Engineer: Which surface of the target does this binder cover?

Analyst: A largely helical face of a bacterial protein, the DNA mimic protein DMP19 C-terminal domain-containing protein. Hydrophobic side chains line it, with loops and acidic residues around them.

Engineer: Here is the target sequence: MNISNAAVDAVFAKYADKDVDIQSLNDFDRSVILSISAQGIIDSGGFITFFEGDIQEGVDYQWFVDAYRNIGMEQLATNFAEILSLFPEGTPQVDLDERQNHLLRFFDDESPEYINILGALENAFFDNNESVYAAAEAYIVAKS

And the starting nanobody: EVQLVESGGGLVQAGGSLRLSCVASGINAGVNHMAWYRQPPGNERDWVATIALFATFYADSVKGRFTVSRDNAKNTLYLQMNSLEPEDTATYYCWDFLRDIWGQGTLVTVSS

In silico complex, binder last:
């Protein structure tokens, strides 16, 4: 199904040739950019790849949960939050080495519950990727 | 109409380098939501790298050797491939994950 993405394109165009500081984005633009970008990354390499990324310092992973919720993808937002809860203190570690060490537990045969939990929560993202792009478009259209 | 066209593939010796290009036409948003995939002969299409507005992401097999970049003035996505190995032999595709549009691919052959 081809979905018009003209409104999403317009949001991304604001930042096409800029070094983007995610913290400086308004909540509306951040919701669109984070949901679409996270979905593309998750579709490509799953949540393991997403968390291995050296994302900008000061990024609050809760903003991704908020982004999915704001565009109307409530179940994905809930699943994202549950995935975050697999980390100590309910959010991925700021330090990349600490975060990567925690991610290794997802592949530990002696602790398969993380792999099973992550896989179950992650599947909804793969199954709903077109819905995410459509939801972001509708979100922008509704607010303009 | 949005189209993606890859180029820059060819035959190269192991240890060599190539730079692939993906030119996107019909887009004003820039190339900030793109990925590279590759399909080795007789195998499924594998993810290589993704460029997002806030970061780039790489498959483990290419980290440190491949670099994705963009030139939004030219609507062009690049894949710089260094230290090429025979296992990198594949048809390389760019993908606009926002529109679910793929290019036609460019063949890279790495000989020993």
């Amino acid at each position: 199904m081809n979905i018009s993405n003209a409104a999403v394109d317009a949001v991304f165009a604001k930042y096409a040739d800029k070094d983007v500081d995610i913290q400086s984005l308004n909540d509306f633009d951040r919701s669109v950019i984070l949901s679409i970008s996270a979905q593309g990354i998750i579709d490509s390499g799953g949540f393991i790849t997403f968390f291995e990324g050296d994302i900008q310092e000061g990024v609050d992973y809760q903003w991704f949960v908020d982004a999915y919720r704001n565009i109307g993808m409530e179940q994905l937002a809930t699943n994202f939050a549950e995935i975050l809860s697999l980390f100590p203190e309910g959010t991925p570690q700021v330090d990349l080495d600490e975060r990567q060490n925690h991610l290794l537990r997802f592949f530990d045969d002696e602790s398969p519950e993380y792999i099973n939990i992550l896989g179950a929560l992650e599947n909804a993202f793969f199954d709903n990727n077109e819905s995410v792009y459509a939801a972001a478009e509708a979100y922008i259209v509704a607010k303009s | 109409e949005v189209q993606l066209v890859e180029s820059g593939g060819g035959l190269v010796q192991a240890g060599g380098s190539l730079r692939l290009s993906c030119v996107a036409s019909g887009i004003n948003a820039g190339v900030n939501h793109m990925a590279w995939y590759r399909q080795p002969p007789g195998n499924e299409r594998d993810w290589v790298a993704t460029i997002a507005l806030f970061a780039t992401f790489y498959a483990d097999s290419v980290k440190g050797r491949f670099t994705v970049s963009r030139d939004n003035a030219k609507n062009t996505l690049y894949l710089q491939m260094n230290s090429l190995e025979p296992e990198d032999t594949a048809t390389y595709y760019c993908w606009d994950f926002l529109r679910d549009i793929w290019g036609q691919g460019t063949l890279v052959t790495v000989s020993s």

Numbering is sequential along each chain, not an antibody scheme. How do they meet?

Analyst: The binder's CDR2 loop sets Leu53, Phe54 and Phe57 against hydrophobic target residues, including Ile33, Leu34, Ile41 and Phe50. CDR1 touches target Phe12, and Arg99 in CDR3 pairs with target Asp9. All structures and binding changes here are computed, not measured.

Engineer: Is the T50W+A52V variant a stronger or weaker binder than the start?

Analyst: Stronger, by prediction, so it becomes the reference. Both original CDR2 side chains hardly reach the target. Trp50 now lies against target Gly40 and Ile41, and Val52 against Ser37, while CDR1 gains hydrogen bonds to the target backbone. The added hydrophobic bulk probably fills spare room, though neither substitution can be credited alone.

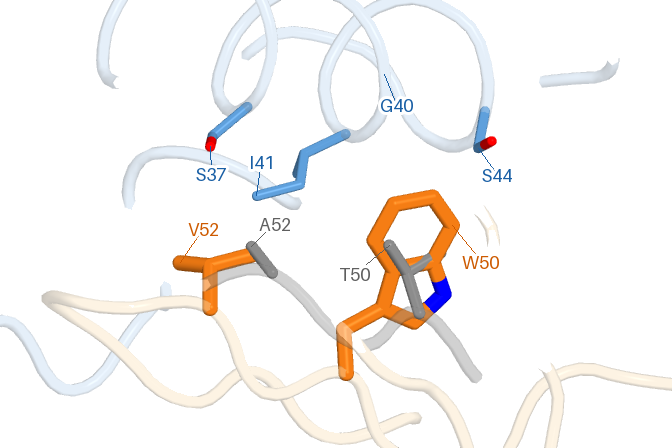
T50W+A52V near target Ser37, Gly40, Ile41 and Ser44, with old side chains gray, new ones orange and target residues blue. In every panel, a dashed line is a polar contact in that particular model; the text follows the consensus of the predictions, so the two can differ.

Engineer: How does affinity change with F57L?

Analyst: Predicted affinity falls, and the reference stands. Binder Phe57 rests on target Ile41, Phe50 and Gly53. Leucine keeps Ile41 and Gly53 but trades Phe50 for Thr49, and a few neighboring contacts disappear. It is still hydrophobic, so its shape may be the poorer match.

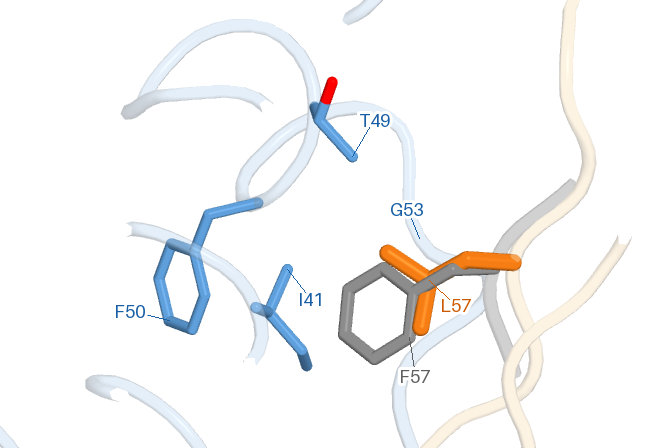
F57L with target Ile41, Thr49, Phe50 and Gly53.

Engineer: Would W95L leave binding unaffected?

Analyst: Yes, essentially, in the prediction. Trp95 in CDR3 touches only target Met1, and leucine makes no lasting contact. That touch at the chain's tip seems to contribute little. The reference keeps tryptophan.

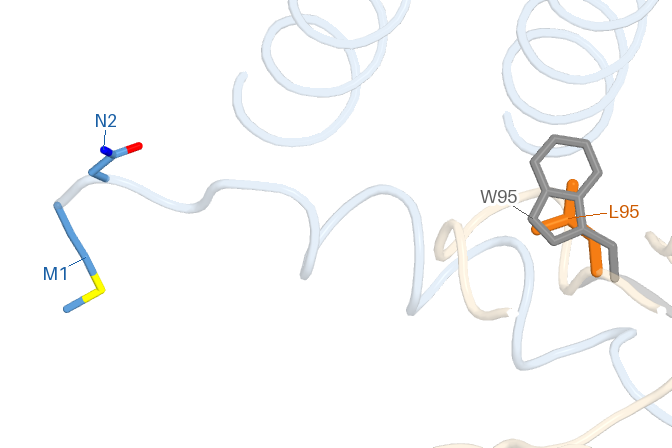
W95L with target Met1 and Asn2.

Engineer: Is the T56Y variant tighter or looser than the reference?

Analyst: Looser, as modelled, so it is dropped. Either residue at this CDR2 position forms the same backbone-to-backbone hydrogen bond with target Asp54. The ring adds no contact, and the contacts don't explain the loss.

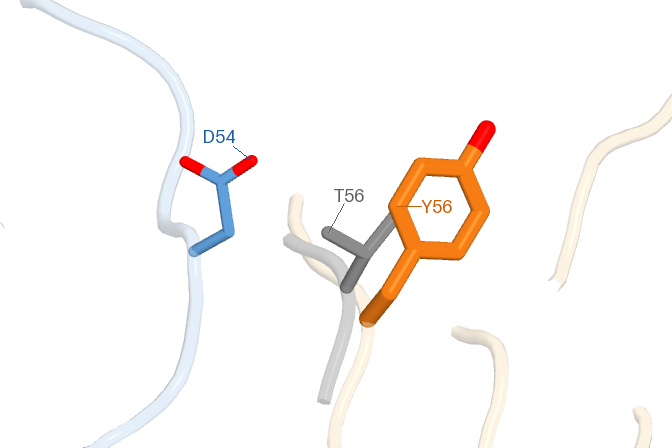
T56Y with target Asp54.

Engineer: What happens with V31A+L53F?

Analyst: Predicted binding decreases, and the pair is set aside. Phe53 keeps leucine's contacts with target Val20, Ile22 and Ile33 and adds Tyr15. But in CDR1, Ala31 lacks valine's backbone hydrogen bond to target Ala16, and Asn32 loses its bond to target Lys18. Looser CDR1 anchoring may outweigh the extra packing, though either substitution could be responsible.

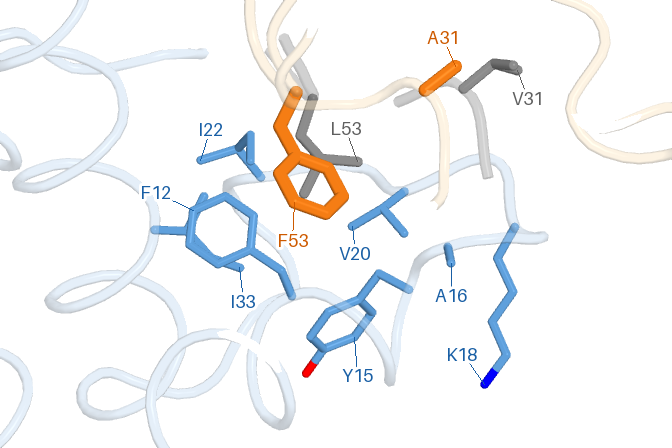
V31A+L53F with target Tyr15, Ala16, Val20, Ile22 and Ile33.

Engineer: Does A55G+F57R damage the interface?

Analyst: Yes, predicted binding suffers badly, so the reference stays. In CDR2, Gly55 gives up most of alanine's contact with target Ile55. Arg57 forms a salt bridge with target Glu52 but leaves Ile41 and Phe50. The whole binder shifts, and CDR1 loses hydrogen bonds. A charge pair apparently cannot replace that hydrophobic packing.

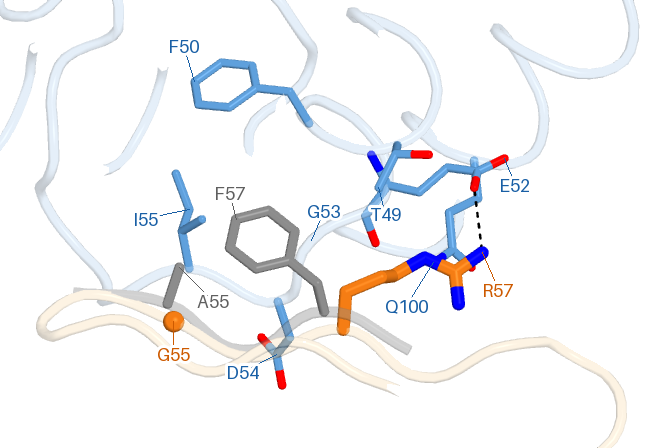
A55G+F57R with target Thr49, Phe50, Glu52, Gly53, Asp54 and Ile55.

Engineer: And is A55G+F57V stronger or weaker?

Analyst: Neither; it is predicted to bind equivalently and isn't adopted. Gly55 again only grazes the target, but Val57 contacts target Ile41, Thr49 and Gly53, while binder Phe54 picks up Ile41, Phe50 and Ile55. Since both variants share Gly55, the previous large loss points to arginine. Valine contacts the same residues that leucine did, so Gly55 or the repacking of Phe54 may be compensating.

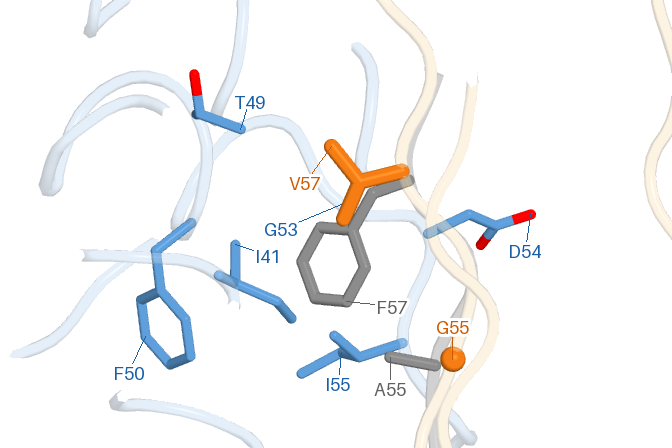
A55G+F57V with target Ile41, Thr49, Phe50, Gly53, Asp54 and Ile55.

Engineer: Describe the change in affinity from V52Y+F57N.

Analyst: Predicted affinity falls steeply, and the variant is discarded. No reliable bound arrangement emerges, so there are no new contacts to interpret. Tyrosine may be too large where binder Val52 meets target Ser37, and asparagine too polar for the patch under binder Phe57, but both are conjectures.

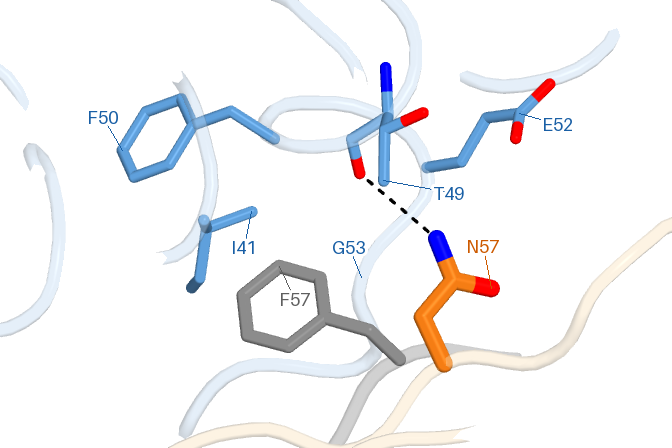
The F57N substitution with target Ile41, Thr49, Phe50, Glu52 and Gly53.

Engineer: Is binding indifferent to G30N+A55G?

Analyst: No, it is expected to rise, making this the new reference. Asn30 in CDR1 settles against target Ala16, which glycine only brushed. Gly55 gives up packing on target Ile55, while framework Trp47 gains contacts with target Ser44 and Gly45, including a hydrogen bond. The asparagine's reach or a more flexible CDR2 could help; this variant doesn't separate them.

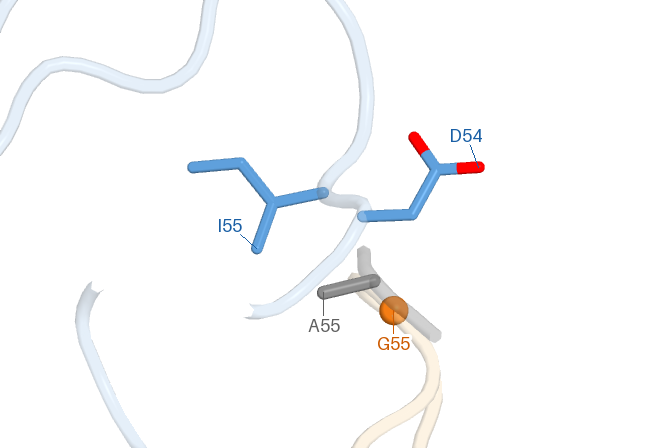
The A55G substitution with target Asp54 and Ile55.

Engineer: Is W95F+D100P tighter or looser than that reference?

Analyst: Neither; computed affinity matches, and the reference is unchanged. Binder position 95 now has no stable target contact with either ring. Asp100 touches target Met1 and Asn2, and proline retains only Asn2. Again, this edge of CDR3 seems to carry little weight.

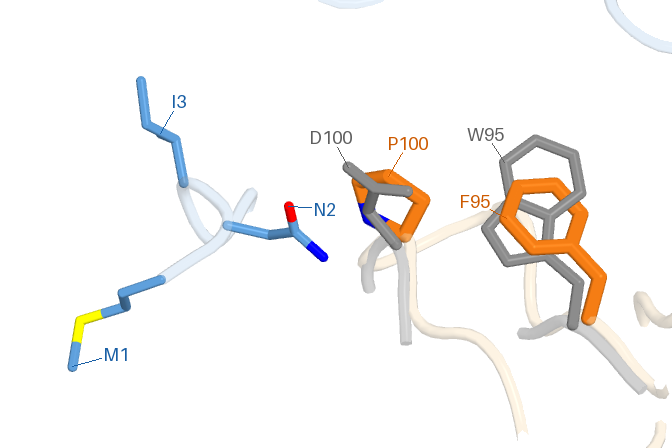
W95F+D100P with target Met1, Asn2 and Ile3.

Engineer: Suppose R99G is introduced. What happens?

Analyst: Predicted binding stays put, and Arg99 is retained. Glycine removes the salt bridge to target Asp9 and makes no lasting contact, while binder Phe97 gains one with target Ile36. Salt bridges at an interface's edge often yield little because water competes for both charges, which may apply here.

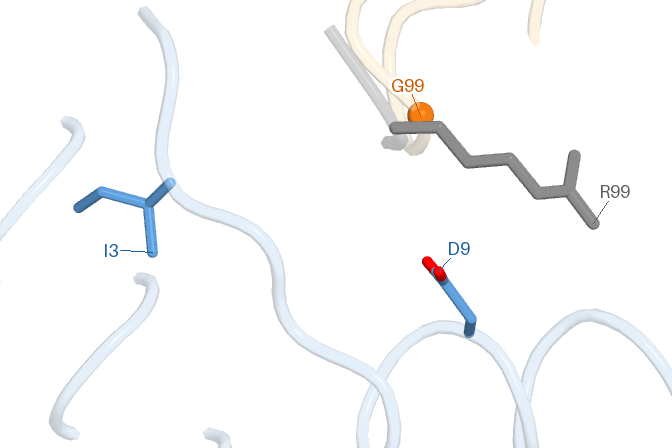
R99G with target Ile3 and Asp9.

Engineer: Does V52A+F57T harm the interface?

Analyst: Yes, predicted binding drops sharply, so neither is kept. In this reference Val52 contacts target Ser37 and Ile41, whereas alanine barely reaches Ser37. Phe57 spans target Ile41, Thr49, Phe50, Gly53 and Ile55; threonine holds only Thr49 and Gly53. Both withdraw from Ile41, suggesting that covering it matters.

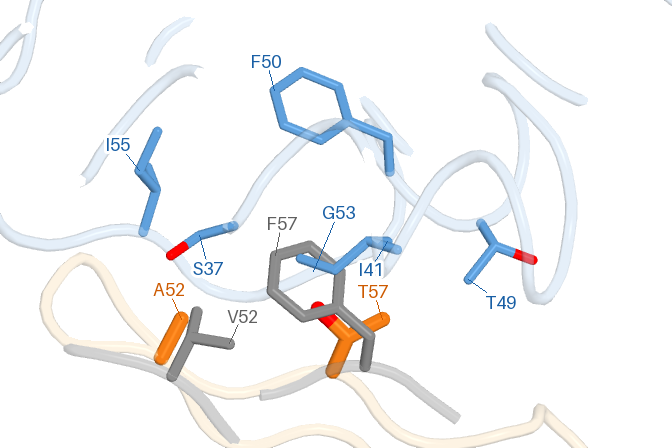
V52A+F57T with target Ser37, Ile41, Thr49, Phe50, Gly53 and Ile55.

Engineer: Which describes F54Y+F57T, stronger or weaker?

Analyst: Much weaker in the model, and it isn't carried forward. Tyr54 keeps most of phenylalanine's pocket contacts, including target Leu34, Phe50 and Phe64, but loses Ile41, as does Thr57. Burying a hydroxyl among hydrophobic residues may be costly. Still, Thr57 appears in both of these variants, so tyrosine's share is unknown.

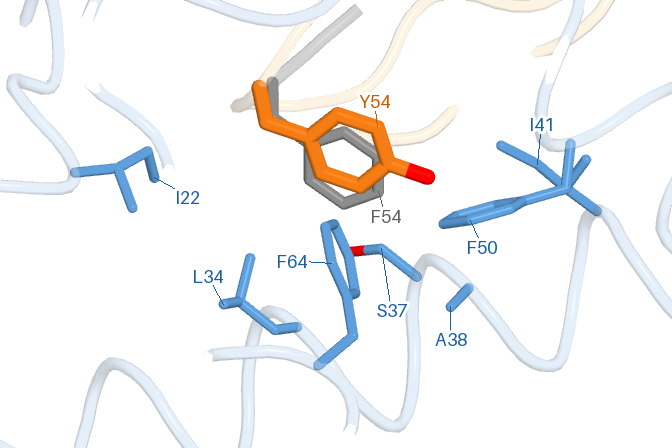
The F54Y substitution with target Ile22, Leu34, Ser37, Ile41, Phe50 and Phe64.

Engineer: What does V52S+F57S do to affinity?

Analyst: Predicted affinity falls a long way, and the reference holds. Ser52 loses valine's contacts with target Ser37 and Ile41. Ser57 only skims target Thr49, Glu52 and Gly53, and binder Asn32 loses its hydrogen bonds to the target backbone. Two small polar side chains probably leave the hydrophobic patch poorly covered.

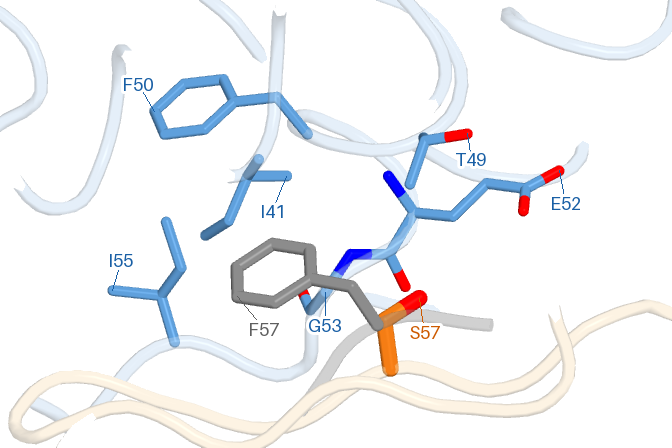
The F57S substitution with target Ile41, Thr49, Phe50, Glu52, Gly53 and Ile55.

Engineer: Would Y58L leave binding as it is?

Analyst: Yes, the prediction is essentially unchanged, and Tyr58 stays. Tyrosine and leucine both make only glancing contact with target Thr49. Although it neighbors binder Phe57, this position appears to lie outside the main interface.

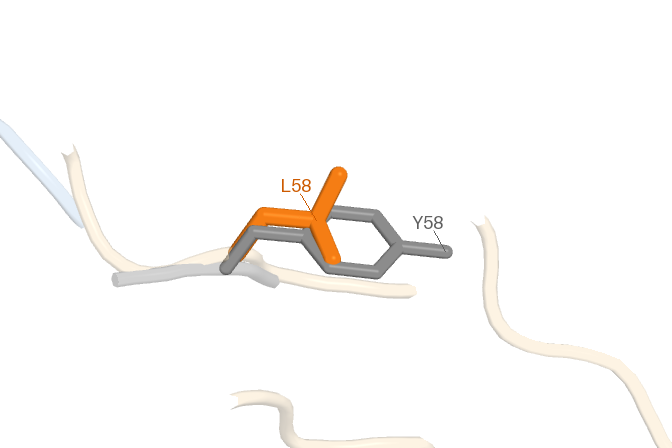
Y58L, with no target residue close enough to be drawn.

Engineer: Is the F97G variant tighter or looser?

Analyst: Tighter, by prediction, and it becomes the reference. Phe97 in CDR3 only brushes target Ile36 and Ser37. With glycine, the backbone hydrogen-bonds to target Tyr133, binder His33 moves against Ile36 and Ser37, and Trp50 bonds to the backbone of target Gly40. Some contacts from binder Asn32 and Trp47 are lost, but removing the ring seems to let other groups approach more closely.

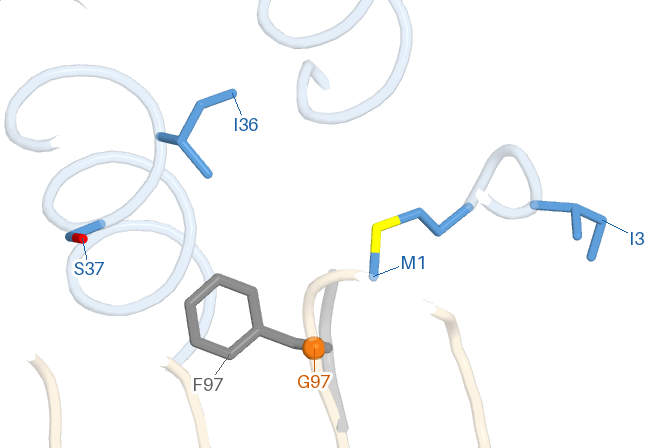
F97G with target Met1, Ile3, Ile36 and Ser37.

Engineer: Which design is best overall?

Analyst: That one, carrying G30N+T50W+A52V+A55G+F97G. It is predicted to bind far better than the start, with a confidently modelled interface.

Its sequence is: EVQLVESGGGLVQAGGSLRLSCVASGINANVNHMAWYRQPPGNERDWVAWIVLFGTFYADSVKGRFTVSRDNAKNTLYLQMNSLEPEDTATYYCWDGLRDIWGQGTLVTVSS

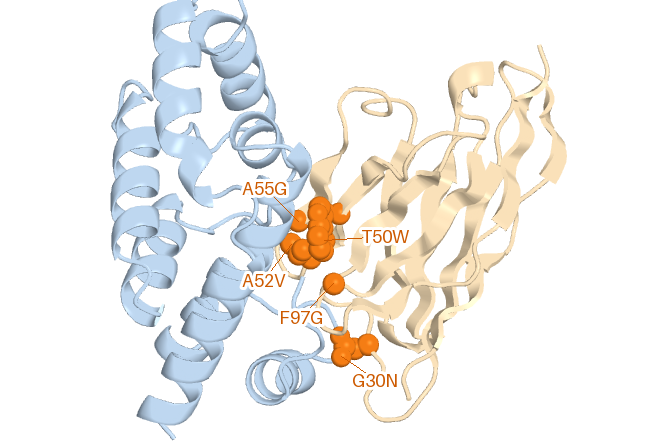
The whole final complex, with the target pale blue, the binder pale orange and side chains that differ from the start as orange spheres.

Engineer: So what does this target want from a binder?

Analyst: The predictions favor a hydrophobic CDR2 gathered around target Ile41. Binder Phe54 fills the pocket lined by target Ile22, Leu34, Phe50 and Phe64, with Trp50 and a medium-sized Val52 nearby. Position 57 does well with phenylalanine, and valine is tolerated alongside Gly55. Around that core, the predictions favor Asn30 against target Ala16 together with Gly55, and glycine at 97, which leaves room by target Ile36 and Ser37. Binder positions 58, 95, 99 and 100 tolerate the substitutions tried.

They disfavor Tyr56, Leu57 and the Ala31 and Phe53 pairing. Above all, avoid polar or charged residues at 57: each came with a second substitution, but every such variant is predicted to bind far worse, even when it gains a salt bridge.